# A minibinder for an Lcl C-terminal domain, one change at a time

The target is an Lcl C-terminal domain-containing protein from Burkholderiales: MTTNTIPAIGQTWAEQGGVYLGQRLIEGVPHHIIVAPGIEHDIESVEFANVDQAVANASEINGHSDWRAPEQEDLMLAYVIAPDLFVNKGLDSIYWSRSEHHGWPWAVDFEDGFVYGFNRDGEFRVRPFRSFIA

The starting binder has 66 residues: RSEPLTLEEVLAFIQEQKAQAESDGLSEKEKNRTLFALIKALKSQAKPEVLREVAIRVLGIDYNFN

Predicted complex (target, then binder):
């Protein structure tokens, strides 16, 4: 594989199309987590029911077409590692996850890094992520 | 996966990520924030008492994951 050198956490992984956030366990299995590398990749004004379709409708990003809406854990990690890749101040800093808890859709406000439940008709940003087995 | 991760499994993963963060040159603050975020991200995969014990052992903090 031409990309057998894994970059440092927080650095661009050019061959994987974004910024490397490190690994997390998904269903007990380590995955590498990649975030699309800037605000230009945000899909704006998305209602929760449309988060997966909004990412699926987006163009290929940096040579990859397997981008998906993040889980709330992906956004939590992104806030810690690379908050400056996101709108993180002002009125428009809320990013949908595809996660929900007891029927409440979850989003992360990148100004403070907390997870909040919102009404499903809230219109927030979606940033594409990739995950693949480490 | 139907079974919660065990203390051994969580500890092994978090210690591996600690080593990776140190190798990557993260400051102590960056490392600790990252490791805590990774432990919190396991809330649906491990029992709260397992996550609490890992946070104590790796970070020296006693946090309630319930």
């Amino acid at each position: 594989m031409t990309t057998n050198t894994i970059p440092a956490i927080g650095q661009t992984w050019a061959e994987q199309g974004g910024v490397y956030l490190g690994q997390r366990l998904i269903e007990g299995v380590p995955h590498h987590i990649i975030v699309a590398p800037g605000i230009e990749h945000d899909i704006e004004s998305v209602e929760f029911a449309n988060v997966d379709q909004a990412v699926a409708n987006a163009s290929e990003i940096n040579g990859h077409s397997d981008w998906r809406a993040p889980e709330q854990e992906d956004l939590m990690l992104a806030y810690v590692i690379a908050p400056d890749l996101f709108v993180n101040k002002g009125l428009d800093s809320i990013y949908w996850s595809r996660s929900e808890h007891h029927g409440w859709p979850w989003a992360v406000d990148f100004e403070d890094g907390f997870v909040y439940g919102f009404n499903r008709d809230g219109e927030f940003r979606v940033r594409p992520f990739r995950s693949f087995i480490a | 996966r139907s079974e919660p991760l065990t203390l051994e499994e969580v500890l092994a993963f978090i210690q591996e990520q600690k080593a990776q963060a140190e190798s990557d040159g993260l400051s102590e603050k960056e490392k600790n924030r990252t490791l805590f975020a990774l432990i919190k991200a396991l809330k649906s995969q491990a029992k709260p008492e397992v996550l609490r014990e890992v946070a104590i052992r790796v970070l020296g903090i006693d946090y309630n994951f319930n």

The site on the target has three parts. A strand and loop, running from Leu21 to Pro30, offer both side chains and backbone groups. A helical patch presents Glu73 beside the nonpolar Met76, Leu77, Val80 and Ile81. A separate loop contributes Ala8 and Ile9.

Every structure and binding outcome here is a computer prediction, with no measurement behind it. Each design makes one change to the incumbent, the best binder so far, and is judged against it.

## Design 1: A37G

Ala37, in the binder's second helix, grazes target Met76 and Val80. Under A37G, predicted binding is worse, and the starting design stays the incumbent. The variant has no reliable placement on the target. Glycine removes a methyl group and loosens helices, and either effect could account for the loss.

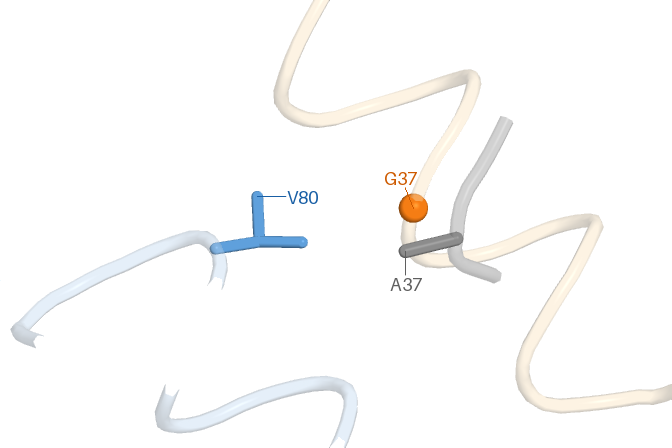
A37G beside target Val80, with the old side chain in gray, the new residue in orange and the target in blue. These views use one predicted model apiece and draw its polar contacts as dashes; the text counts only contacts that most of the models share.

## Design 2: D24N

Binder Asp24, in the first helix, rests against target Ala8 and hydrogen-bonds to the backbone of Ile9. The prediction marks D24N as probably a worse binder, so it is dropped. Its bound position is uncertain. Asparagine has nearly the same shape but no charge, which suggests that the carboxylate is the better partner for this backbone.

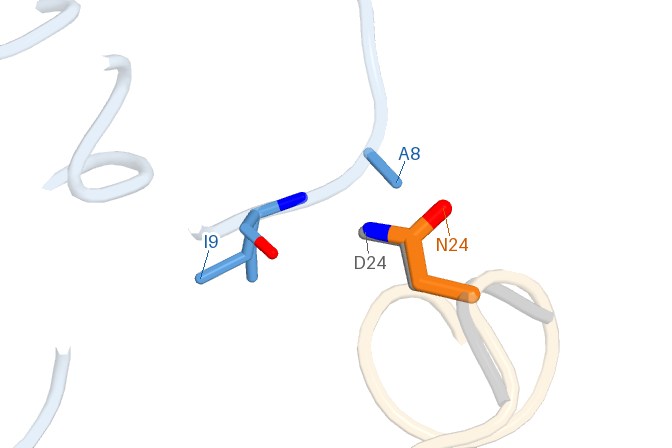
D24N overlaid on the earlier pose, with target Ala8 and Ile9.

## Design 3: F13Y

Phe13, also in the binder's first helix, lies across target Gln23, Arg24 and Leu25. With F13Y, the binder ends up with weaker predicted binding, and phenylalanine stays. No trustworthy complex emerges. Tyrosine adds only a hydroxyl, which may lack room or a hydrogen-bond partner against the strand.

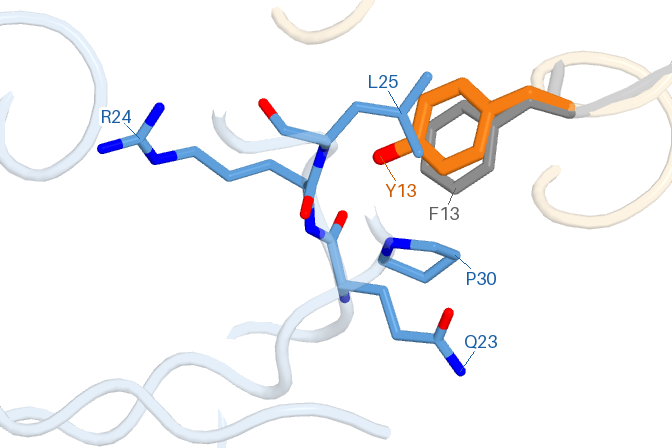
F13Y overlaid on the earlier pose, with target Gln23, Arg24, Leu25 and Pro30.

## Design 4: L5F

Leu5, in the binder's opening loop, lightly brushes target Leu25 and Gly28. In the presence of L5F, modelled binding appears diminished, so the change is set aside. The variant cannot be placed with confidence. Both side chains are hydrophobic, so the ring's bulk or rigidity is the likelier problem.

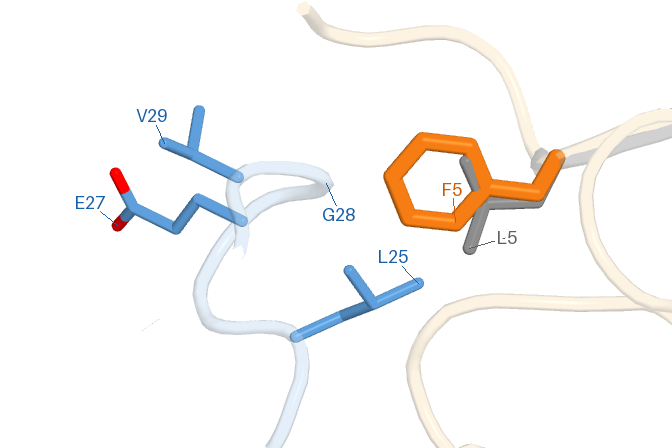
L5F overlaid on the earlier pose, with target Leu25, Glu27, Gly28 and Val29.

## Design 5: T34E

Binder Thr34, in the second helix, sits against target Ile81. For T34E, the predicted outcome is a loss of affinity, and the incumbent stands. The new contacts are unresolved, but a charge pressed against isoleucine would probably give up water and get little in return.

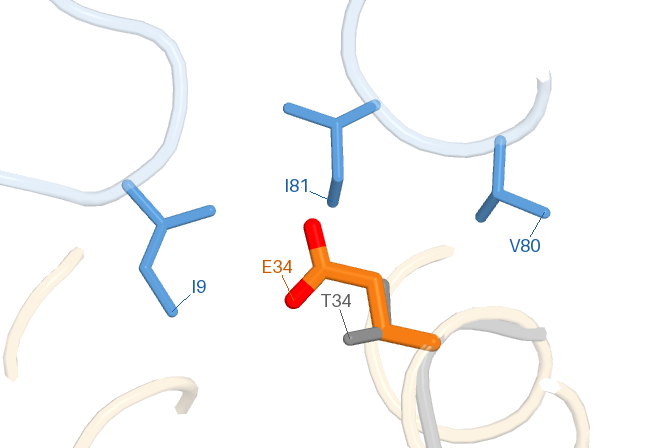
T34E overlaid on the earlier pose, with target Ile9, Val80 and Ile81.

## Design 6: Q45S

Gln45, in the loop after the binder's second helix, hydrogen-bonds to the target backbone at Leu25, Glu27 and Gly28. Q45S is predicted to be unfavorable for binding and is discarded. The model settles on no convincing arrangement. Serine is polar too, but probably too short to span the backbone groups that glutamine's amide reaches.

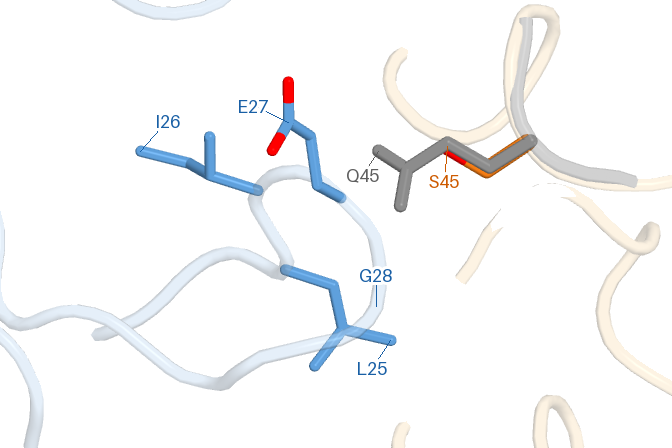
Q45S overlaid on the earlier pose, with target Leu25 through Gly28.

## Design 7: V50T

Val50, in the binder's third helix, makes no lasting contact with the target. Under V50T, computed binding is worse, so valine remains. The binding mode becomes uncertain, and contacts do not explain why. Swapping a methyl for a hydroxyl might disturb the binder's own packing.

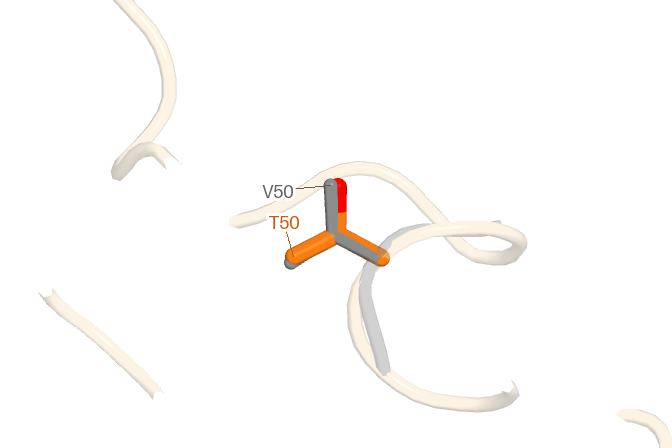
V50T overlaid on the earlier pose, with no target residue near enough to draw.

## Design 8: F13R

This change puts a flexible, charged chain in place of the binder ring that covers target Gln23, Arg24 and Leu25. By prediction, F13R probably makes a poorer binder, and it is not kept. No dependable pose is found. Arginine likely sacrifices nonpolar packing while bringing a positive charge near target Arg24.

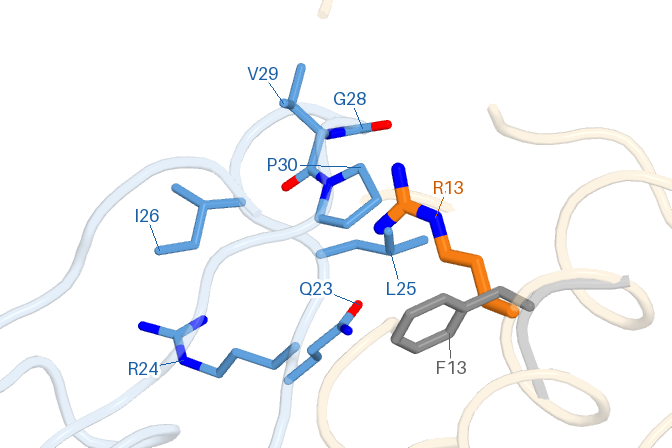
F13R overlaid on the earlier pose, with target residues including Gln23, Arg24, Leu25 and Pro30.

## Design 9: E16A

Binder Glu16 lies about one helical turn from Phe13 and has no consistent target partner. With E16A, the binder ends up binding far better in the prediction, and this design becomes the incumbent. Ala16 has no consistent partner either, so direct contacts do not explain the gain. Alanine may stabilize the first helix, or removing the charge may ease an unfavorable electrostatic interaction.

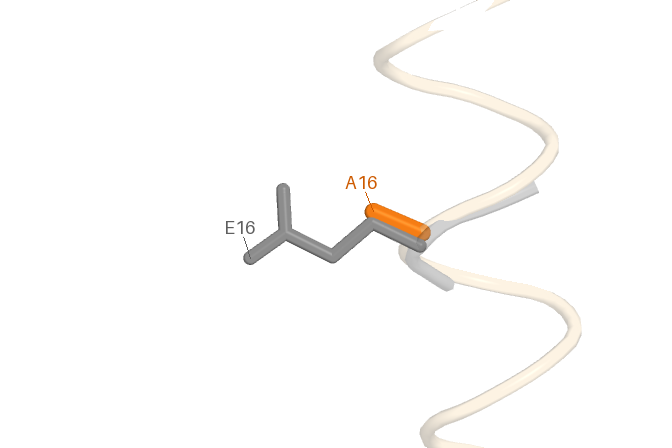
E16A, with no target residue near enough to draw.

## Design 10: Q45Y

Here an aromatic ring replaces the binder amide that bonds to the backbone of target Leu25, Glu27 and Gly28. In the presence of Q45Y, predicted binding appears greatly diminished, and glutamine is retained. The variant finds no clear seat on the target. Together with the serine result, this suggests that the site needs glutamine's reach and its paired donor and acceptor, which a lone hydroxyl cannot reproduce.

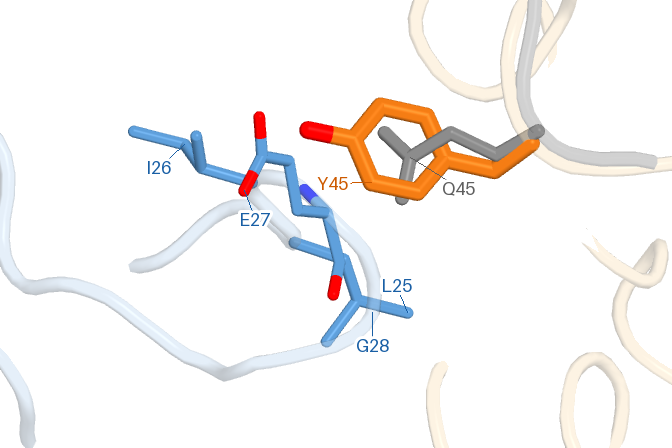
Q45Y overlaid on the earlier pose, with target Leu25 through Gly28.

## Design 11: E30Q

Glu30, early in the binder's second helix, has no persistent contact with the target. The predicted outcome for E30Q is a gain of affinity, so it joins E16A in the incumbent. Gln30 hydrogen-bonds to the backbone of target Val80 and Ile81, and binder Leu26 now meets target Ile9. An amide can donate hydrogen bonds to backbone carbonyls, which a charged glutamate cannot, and that plausibly explains the gain.

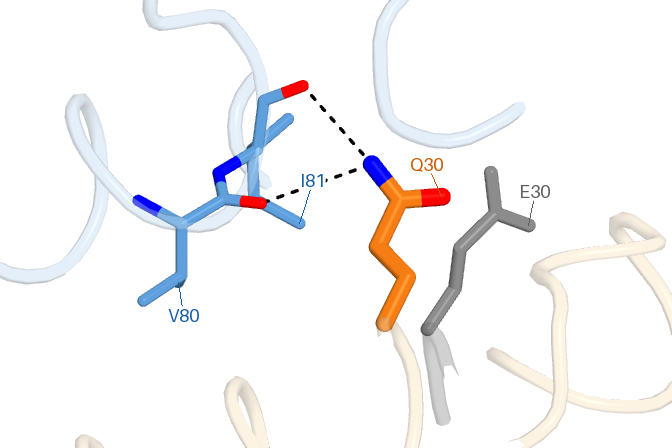
E30Q with target Val80 and Ile81.

## Design 12: F13W

Tryptophan enlarges the binder ring that rests on target Gln23, Arg24 and Leu25. F13W is computed to be strongly unfavorable for binding, and the incumbent holds. Trp13 keeps no stable target contact. Binder Gln30 also loses its bond to target Ile81, and binder Leu38 parts from target Leu77. The larger ring probably fits poorly and shifts the binder, so being aromatic does not seem to be enough here.

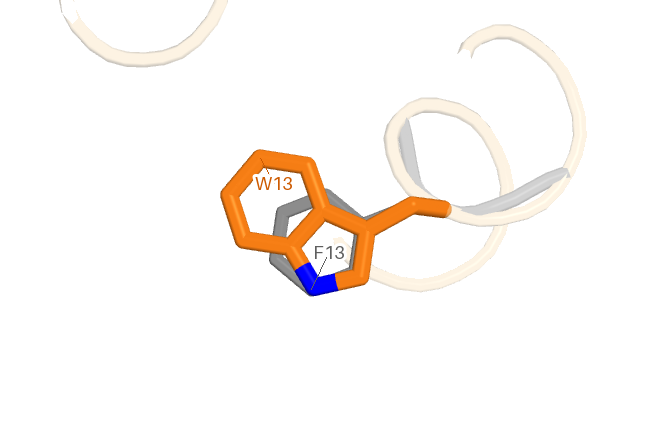
F13W with the old binder overlaid on the new pose and no target residue near enough to draw.

## Design 13: T34H

Binder Thr34 leans on target Ile81. Under T34H, predicted binding is better, and the change is carried forward with E16A and E30Q. His34 still touches Ile81, and binder Ala37 now settles against target Val80. In exchange, binder Leu26 leaves target Ile9, and binder Gln30 loses its bond to Ile81. Histidine's flat, often neutral ring may suit this nonpolar patch better than threonine's short branch or glutamate's charge.

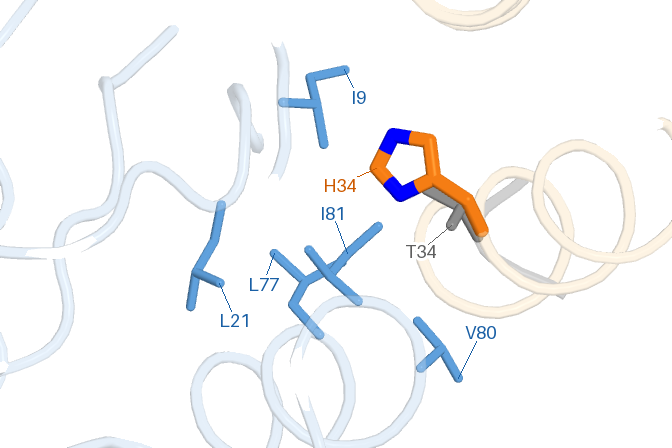
T34H with target Ile9, Leu21, Leu77, Val80 and Ile81.

## Design 14: A21L

Ala21, in the binder's first helix, only just reaches target Ile9. The model marks A21L as probably a worse binder, so alanine stays. Leu21 does pack against Ile9, but binder Ala37 loses its hold on target Val80. The extra bulk may prop the surfaces apart, gaining one contact at the expense of the wider fit.

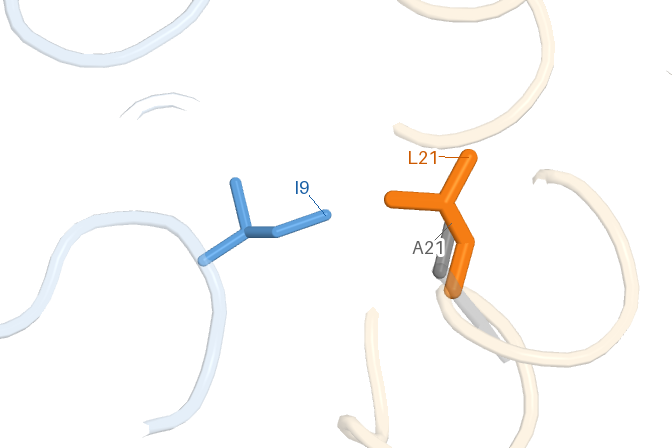
A21L with target Ile9.

## Design 15: S2K

Ser2, in the binder's opening loop, has no regular target partner. With S2K, the binder is expected to bind about as well as before, and the incumbent is unchanged. Lys2 finds no partner either, so its charge presumably stays in water.

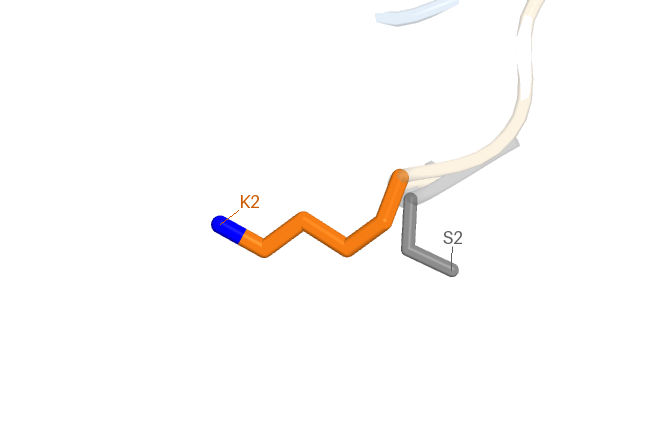
S2K, with no target residue near enough to draw.

## Design 16: K43S

Binder Lys43 lies just past the second helix and does not steadily engage the target. In the presence of K43S, modelled binding appears unaffected, and the change is not adopted. Ser43 is equally unengaged. Although neighboring Leu42 touches target Leu25, this position probably faces away.

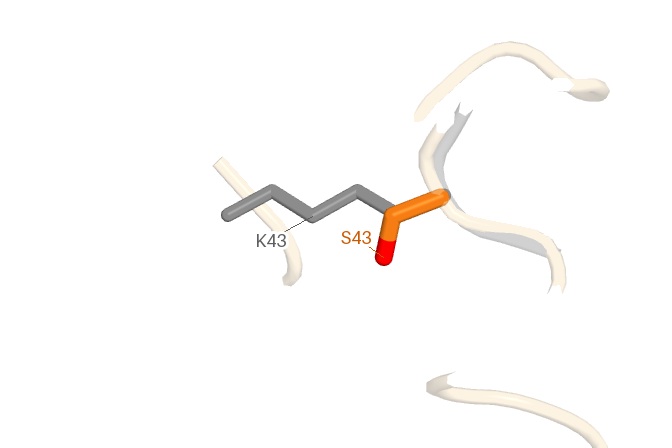
K43S, with no target residue near enough to draw.

## Design 17: P4K

Pro4, near the binder's amino terminus, forms no sustained target contact. For P4K, the prediction is essentially no change in affinity, so proline remains. Lys4 adds no contact, and the interface seems not to depend on proline's stiffness here.

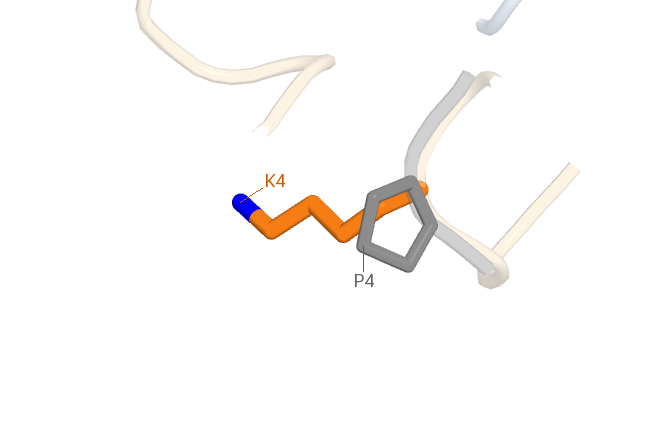
P4K, with no target residue near enough to draw.

## Design 18: K47D

Lys47, in the loop before the binder's third helix, has no stable contact with the target. K47D is predicted to be roughly neutral for binding, and the incumbent stays. Asp47 also lacks a partner. Tolerance of a full charge reversal suggests a position exposed to solvent.

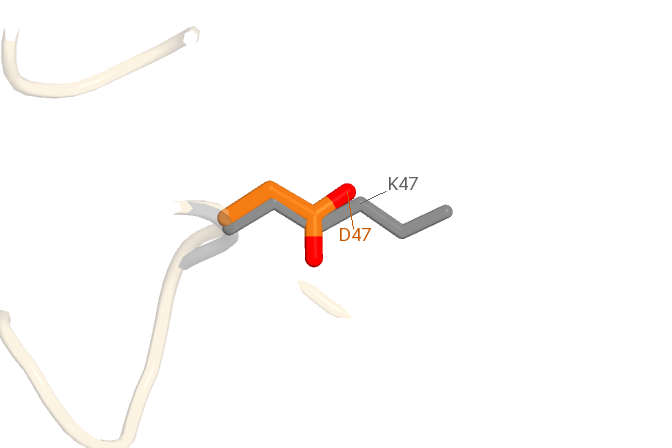
K47D, with no target residue near enough to draw.

## The final design and what the target wants

The best design carries E16A/E30Q/T34H and is predicted to bind far better than the start, with a confidently modelled interface: RSEPLTLEEVLAFIQAQKAQAESDGLSEKQKNRHLFALIKALKSQAKPEVLREVAIRVLGIDYNFN

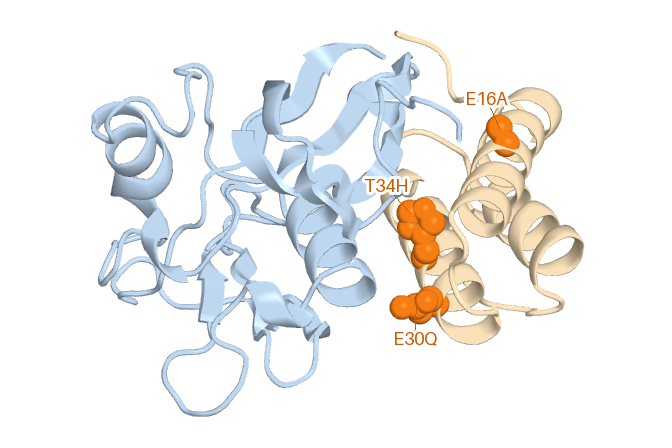
The final complex, with the target in pale blue, the binder in pale orange and the side chains that differ from the start as orange spheres.

Along the target's strand and adjoining loop, the predictions favor a close match of shape and hydrogen bonding. Binder Phe13 covers target Gln23, Arg24 and Leu25, and outperforms tyrosine, arginine and tryptophan. Binder Gln45 bonds to the backbone of target Leu25, Glu27 and Gly28, and neither serine nor tyrosine can stand in for it. Binder Leu5 and Leu42 add packing against target Gly28 and Leu25, respectively. At the target's Ala8 and Ile9, binder Asp24 is preferred to its neutral amide.

On the target's helical patch, the predictions favor snug, largely nonpolar packing: binder His34 on Ile81, Ala37 on Val80, and Leu38 between Leu77 and the strand's Arg24. Binder Arg33, Lys40 and Ala41 also meet target Val80, Met76 and Glu73, respectively, though like Leu38 and Leu42 they are never varied.

The predictions also favor alanine at binder position 16 and glutamine at 30 over glutamate, although neither is among the final design's main contacts. They disfavor glutamate at 34, glycine at 37, threonine at 50 and the bulkier side chains tried at 5 and 21. Altering the charge at loop positions 2, 4, 43 and 47 makes little predicted difference.